Scientist: The target is a LysR family transcriptional regulator from Gammaproteobacteria, possibly just one domain of it: MSPPRPCREKAGQAAEVVMVTLAIAEAGSLAGAGRRLGLSHATVIRRLNAIERRLGVGLFERGRAGYAPTAAGEELAATAAEVEAEVLEAERRLAGRDLRLSGSLRLTTTDTL

The starting design is a 72-residue minibinder: PSEEEKEIDKQLEELEKEFLEVGKKLSPEMSLTIKVAVAMMRIQVKSASLENKKKALKEYREYLEDLKKALQ

Predicted complex (target, then binder):
Amino acid sequence: MSPPRPCREKAGQAAEVVMVTLAIAEAGSLAGAGRRLGLSHATVIRRLNAIERRLGVGLFERGRAGYAPTAAGEELAATAAEVEAEVLEAERRLAGRDLRLSGSLRLTTTDTL
Amino acid sequence: PSEEEKEIDKQLEELEKEFLEVGKKLSPEMSLTIKVAVAMMRIQVKSASLENKKKALKEYREYLEDLKKALQ
């Protein structure tokens, strides 16, 4: 059962916000963010602008060493980092289980298991 | 701050609490989505004009009501 349309829109916005905000905050530049996301520089700019337009504030500003977060950007990046950490922890649990299964497969390289 | 601004801040705090309570009852993925939405709501409302604060709160209240329907 799919969630209602407004819920899907918010979920899609949340995912984009996390990816774009963290990539820029961690890379310190739009070019670095593009590399992290596998997106062109122009696409990163367009997505950042869309997020900032929705929020009514700038999240990053051009500084001497590239892009630096504003106060709003720091707040949003902190939340995004928390969300990413929770996702990565879940992936680590699955990867740990997969590594144990893979270790068993290395010992029995046949697909009998 | 004006009496209207104080009322807006109170509504924002109440809405944040309601979102987080609803989020605890939803899937882990939706709970994370809600955490992001609350942060966005806070940033948007605090930075907006009085008129746009009211519009944003209305939109987020509607979203909250949709989430509550999902709990039925």

Where do they meet?

Colleague: The binder's second helix lies across a largely nonpolar target surface, including Ala14, Val17, Leu55, Leu76 and Val83, with Glu75 and Glu86 alongside. Its third helix reaches the target's Cys7 and Lys10. Every structure and binding outcome here is computed, not measured. Each candidate is compared with the parent, the best design so far.

Scientist: Take Leu32Gln+Tyr63Met. Leu32 packs against the target's Val83 and Glu86, and Tyr63 against its Cys7 and Lys10. Does binding increase, decrease or stay unchanged?

Colleague: It is predicted to decrease. Gln32 keeps the same neighbours, while Met63 loses Cys7. The binder's Gln44 gains a hydrogen bond to the target's Arg54 backbone, and Lys46 a salt bridge to Glu75. Poorer nonpolar packing may outweigh these, but either swap could be responsible.

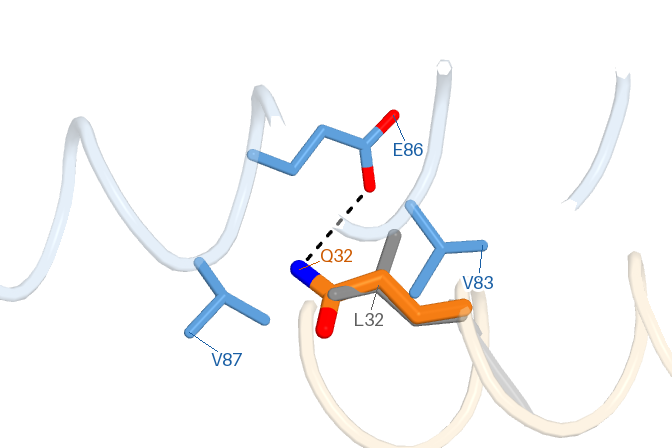
Leu32Gln beside the target's Val83, Glu86 and Val87, with the old side chain gray, the new one orange and target residues blue. Dashes in these pictures mark polar contacts in a single prediction; the description keeps to bonds found in a majority of the models.

Scientist: How would you rate Ile43Asn? Ile43 sits among the target's Leu55, Ala72, Glu75 and Leu76.

Colleague: Most likely very harmful. The prediction no longer settles on a reliable complex. A polar amide is probably a poor substitute for a hydrocarbon between those leucines.

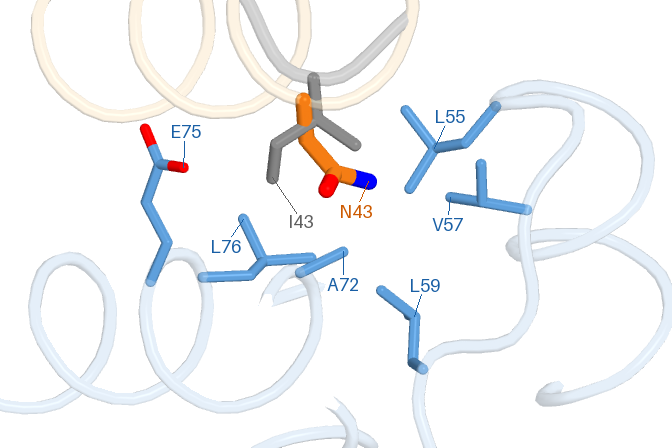
Ile43Asn laid onto the parent's pose, near the target's Leu55, Ala72, Glu75 and Leu76.

Scientist: Val36 rests on the target's Ala14 and Val17. After Val36Ser, how well does the design bind?

Colleague: Probably far less well, with no dependable placement in the prediction. Serine is smaller and polar, so it presumably leaves that greasy patch poorly covered.

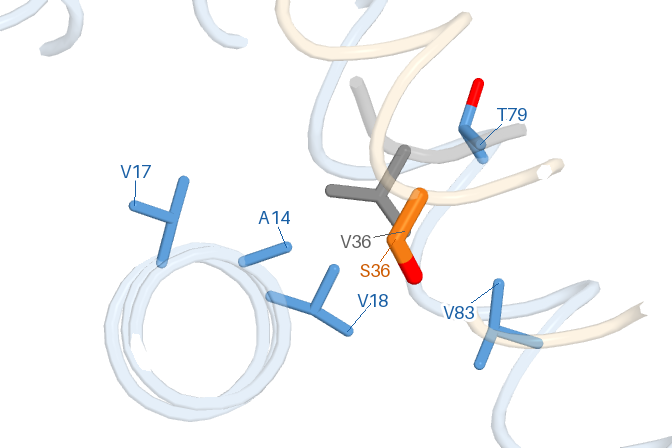
Val36Ser with the target's Ala14, Val17 and Val18.

Scientist: Lys35 forms a salt bridge with the target's Glu86, and Gln44 touches its Leu55. Which way does Lys35Ile+Gln44Val move binding?

Colleague: Sharply down, in the prediction, and the binding arrangement becomes uncertain. Isoleucine cannot pair with glutamate, and both new residues are beta-branched, which helices tend to disfavor. Their effects can't be separated.

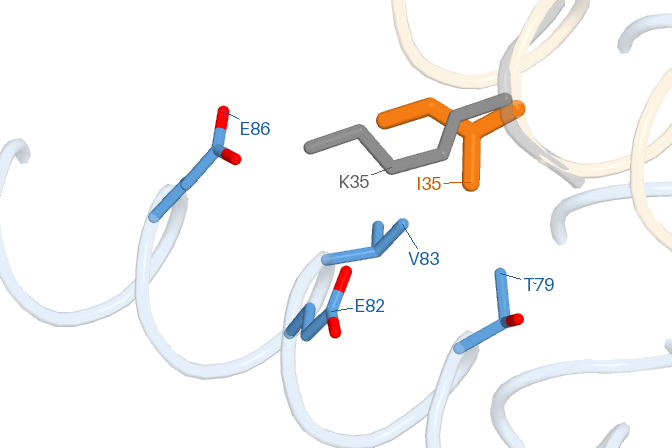
Lys35Ile laid onto the parent's pose, near the target's Glu82, Val83 and Glu86.

Scientist: Ala70, in the third helix, has no lasting contact with the target. What's your rating of Ala70Met?

Colleague: Beneficial, as modelled, and this candidate becomes the parent. Met70 reaches the target's Pro3, Pro4 and Cys7. Its long, flexible side chain seems to extend the interface onto nonpolar surface beyond alanine's reach.

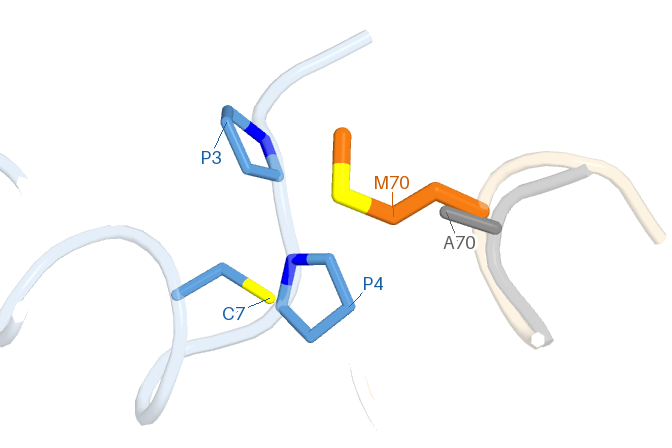
Ala70Met with the target's Pro3, Pro4 and Cys7.

Scientist: Ala39 lies against the target's Thr79, and Met40 against its Val17 and Leu55. How well does Ala39His+Met40Ile bind?

Colleague: Probably much less well than the parent, as no convincing complex is predicted. Histidine may crowd Thr79, or the shorter, branched isoleucine may fit where methionine did only poorly.

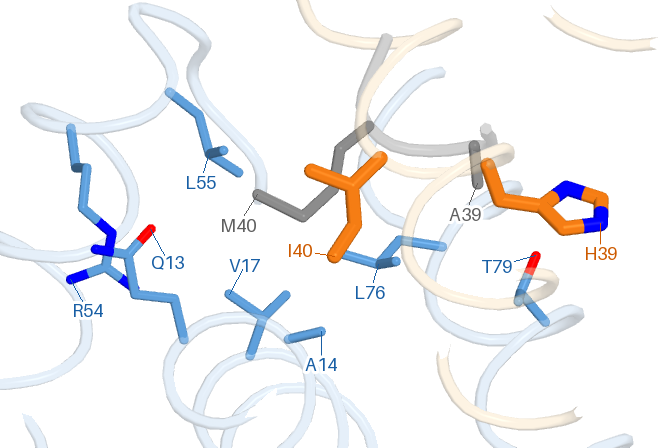
Ala39His+Met40Ile with the target's Val17, Leu55, Leu76 and Thr79.

Scientist: And Ala39Lys alone, at that same contact with Thr79? Up, down or unchanged?

Colleague: Predicted binding goes down. Lys39 touches the target's Glu75, Leu76 and Thr79 and forms a salt bridge with Glu75. However, the binder's Arg42 and Ile43 lose their contacts with that glutamate, and Ser47 loses the target's Val57. Lysine appears to displace existing interactions, suggesting that this position suits a small residue.

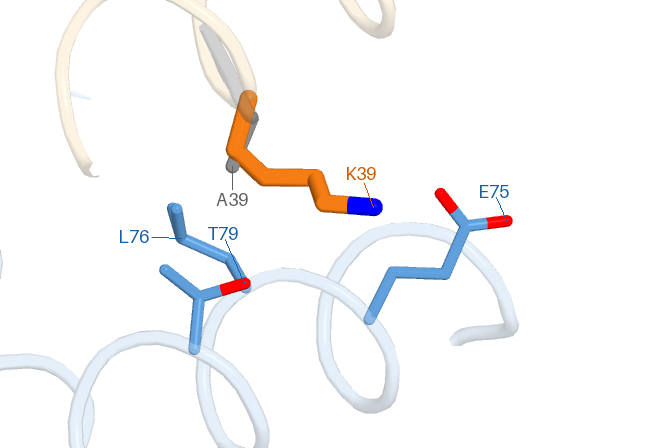
Ala39Lys with the target's Glu75, Leu76 and Thr79.

Scientist: Rate Leu32Phe+Glu59Tyr. Leu32 touches the target's Val83 and Glu86, while Glu59, in the third helix, forms salt bridges with its Lys10 and Arg54.

Colleague: Harmful, the prediction suggests. Phe32 adds the target's Val87, and Tyr59 leans on Lys10 and Arg54, hydrogen bonding to the latter. But the salt bridges go, as do the binder's contacts from Ser47 to Val57, Tyr63 to Cys7 and Met70 to Pro3. Either ring might shift the binder's seating.

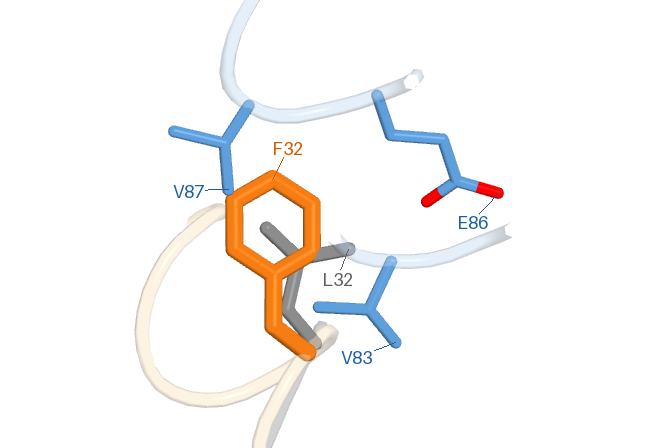
Leu32Phe with the target's Val83, Glu86 and Val87.

Scientist: In this parent, Ile43 meets the target's Ala72, Glu75 and Leu76, and Lys46 has no stable partner. How well does Ile43Leu+Lys46Arg bind?

Colleague: Probably about as well as before, by the prediction, so the parent stays. Leu43 keeps those neighbours and Arg46 remains unengaged. The binder's Ser47 trades its contact with the target's Val57 for a hydrogen bond to the Leu55 backbone. Unlike asparagine, leucine preserves the hydrophobic bulk that position 43 seems to need.

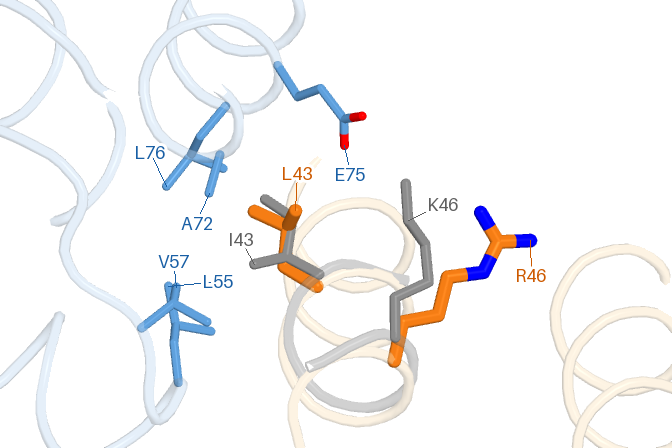
Ile43Leu+Lys46Arg with the target's Leu55, Ala72, Glu75 and Leu76.

Scientist: How would you classify Glu59Trp, replacing the glutamate that pairs with the target's Lys10 and Arg54?

Colleague: As a predicted decrease. Trp59 touches only Lys10, and the binder's Ser47 loses Val57. A bulky ring apparently offers too little in exchange for the charge pairing.

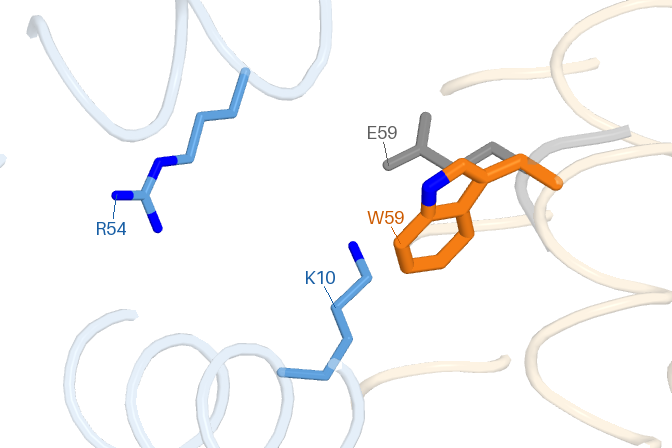
Glu59Trp with the target's Lys10 and Arg54.

Scientist: Rate Glu59Gln+Leu67Phe. Glu59 has those same salt bridges, and Leu67, further along its helix, touches the target's Cys7.

Colleague: Strongly beneficial, in the prediction, making this the parent. Gln59 has no persistent target contact, while Phe67 covers both Cys7 and Lys10. The binder's Met30, Thr33 and Met40 pick up the target's Pro3, Lys10 and Arg54, respectively, though Tyr63 loses Cys7. Better packing is a plausible reason, but neither swap is tested alone. Evidently the salt bridges at 59 are dispensable here, so the earlier aromatics may have suffered partly from their bulk.

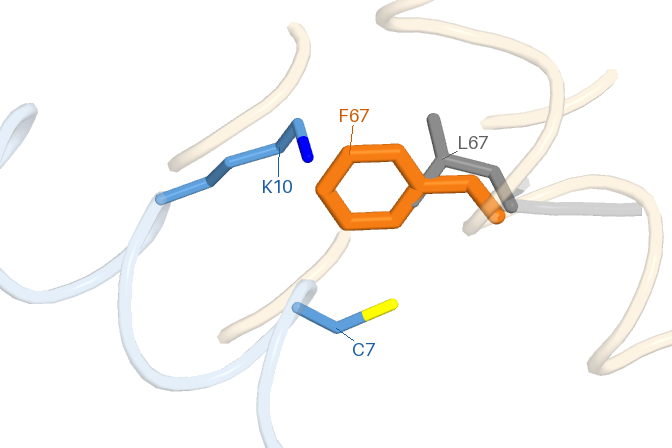
Leu67Phe with the target's Cys7 and Lys10.

Scientist: Neither Glu13, in the first helix, nor Asn52, in the third, holds onto the target. After Glu13Lys+Asn52His, how well does it bind?

Colleague: Far less well, according to the prediction. Neither new residue engages the target, yet the binder's Lys35 loses its packing and salt bridge with the target's Glu82, and Asp66 its salt bridge with Lys10. The effect seems indirect, and the contacts don't explain how it arises.

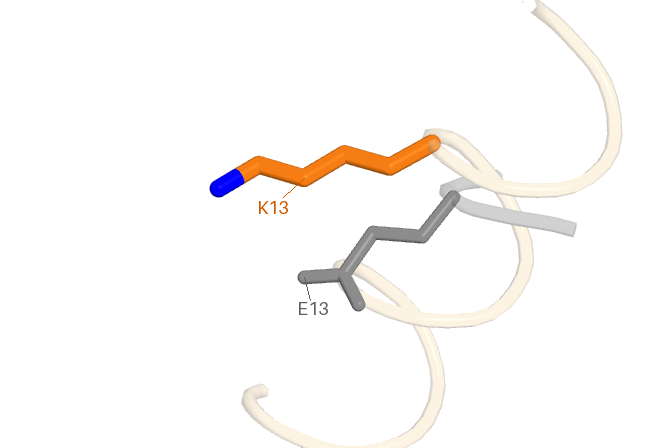
Glu13Lys, with no target residue close enough to draw.

Scientist: Ala37, in the second helix, also lacks a regular target contact. Does Ala37Ile raise binding, lower it or leave it alone?

Colleague: It is expected to lower it. Ile37 reaches the target's Lys10, the binder's Val36 gains Val18 and Val83, and Met40 gains Ala14. But Thr33 loses Lys10 and Ala14, and Lys35 no longer packs against Glu82. The added bulk may nudge the helix out of its better position.

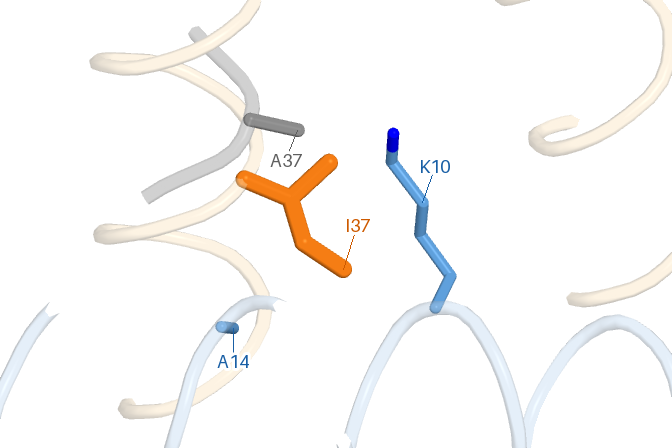
Ala37Ile with the target's Lys10 and Ala14.

Scientist: What rating does Gln44Phe get? Gln44 rests against the target's Leu55.

Colleague: Very harmful, most likely, since the modelled binder finds no definite position. Although leucine is a nonpolar neighbour, there may be no room for a rigid ring. The earlier candidate containing Val44 also fared badly, so hydrophobicity alone doesn't seem to suffice.

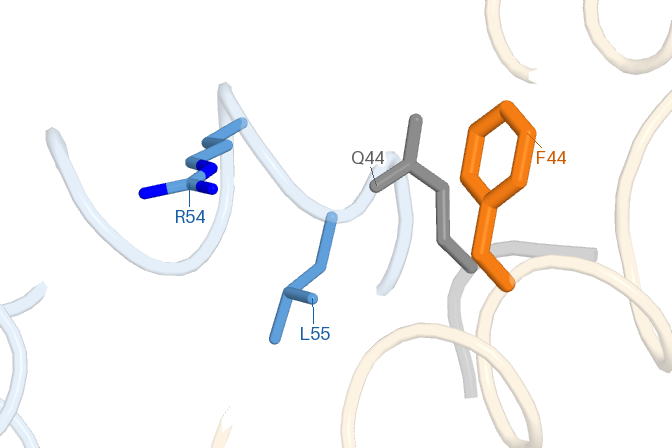
Gln44Phe laid onto the parent's pose, beside the target's Arg54 and Leu55.

Scientist: Thr33 contacts the target's Lys10, Ala11 and Ala14, and Met40 its Val17, Arg54 and Leu55. How well does Thr33Tyr+Met40Tyr bind?

Colleague: Probably far less well, and the predicted complex is unreliable. Both sites are already closely packed, so either tyrosine might hold the helix away from the target.

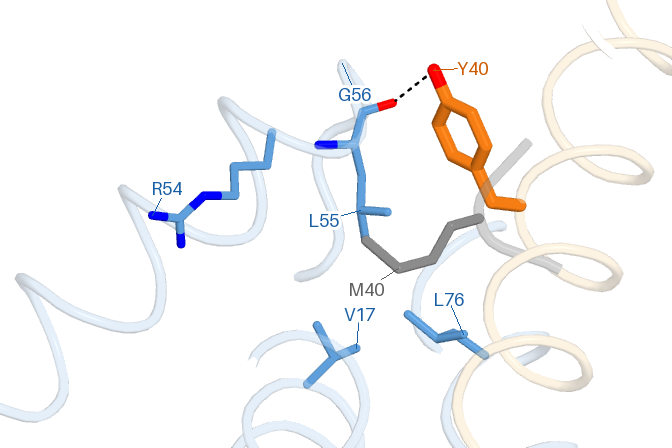
Met40Tyr with the target's Val17, Arg54 and Leu55.

Scientist: Tyr63 now lies against the target's Lys10. How would you classify Tyr63Lys?

Colleague: As a large predicted decrease. Lys63 keeps no regular target contact. The binder's Lys35 shifts its packing from Glu82 to Thr79 and Val83, Met30 loses Pro3, and Gln44 loses Leu55. A ring can lie along the hydrocarbon part of Lys10, whereas another lysine probably loses that fit and adds repulsion.

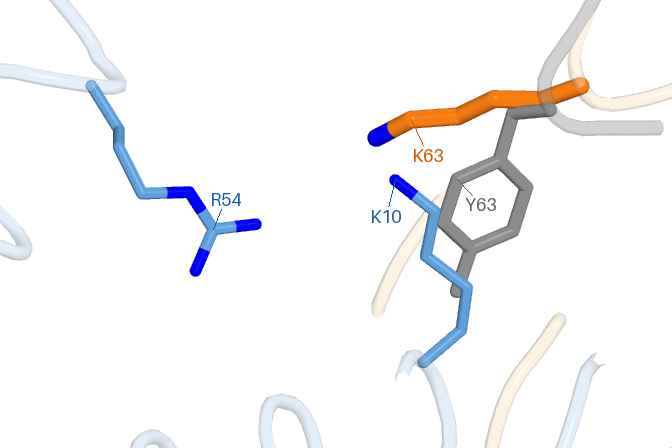
Tyr63Lys with the target's Lys10 and Arg54.

Scientist: Which design comes out best overall?

Colleague: The one carrying Glu59Gln+Leu67Phe+Ala70Met. It is predicted to bind far better than the start, with a confidently modelled interface. Its sequence is: PSEEEKEIDKQLEELEKEFLEVGKKLSPEMSLTIKVAVAMMRIQVKSASLENKKKALKQYREYLEDFKKMLQ

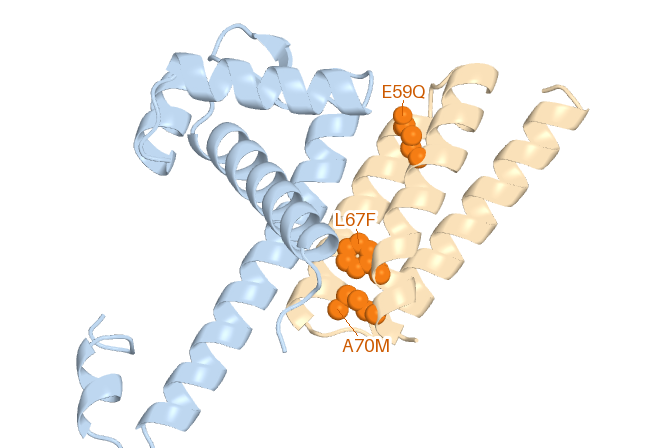
The final complex, with the target pale blue, the binder pale orange and side chains that differ from the start as orange spheres.

Scientist: So what does this target want from a binder?

Colleague: The predictions favor a close-fitting, largely nonpolar face on the second helix. That means valine at 36 against the target's Ala14 and Val17, isoleucine or leucine at 43 by Leu76, and small residues at 37 and 39. Gln44 is best kept beside the target's Leu55. The binder's Leu32, Thr33, Met40 and Lys35, which pairs with the target's Glu82 and Glu86, also look worth keeping, though they were only changed alongside other residues.

On the third helix, the predictions favor larger side chains covering the target's N-terminal stretch: Met70 on Pro3, Pro4 and Cys7, Tyr63 on Lys10, and Phe67 on Cys7 and Lys10, in combination with Gln59. They argue against small polar residues at 36 and 43, aromatic rings at 44 and 59, lysine at 39 or 63, and bulk that gains a new contact by disturbing established ones.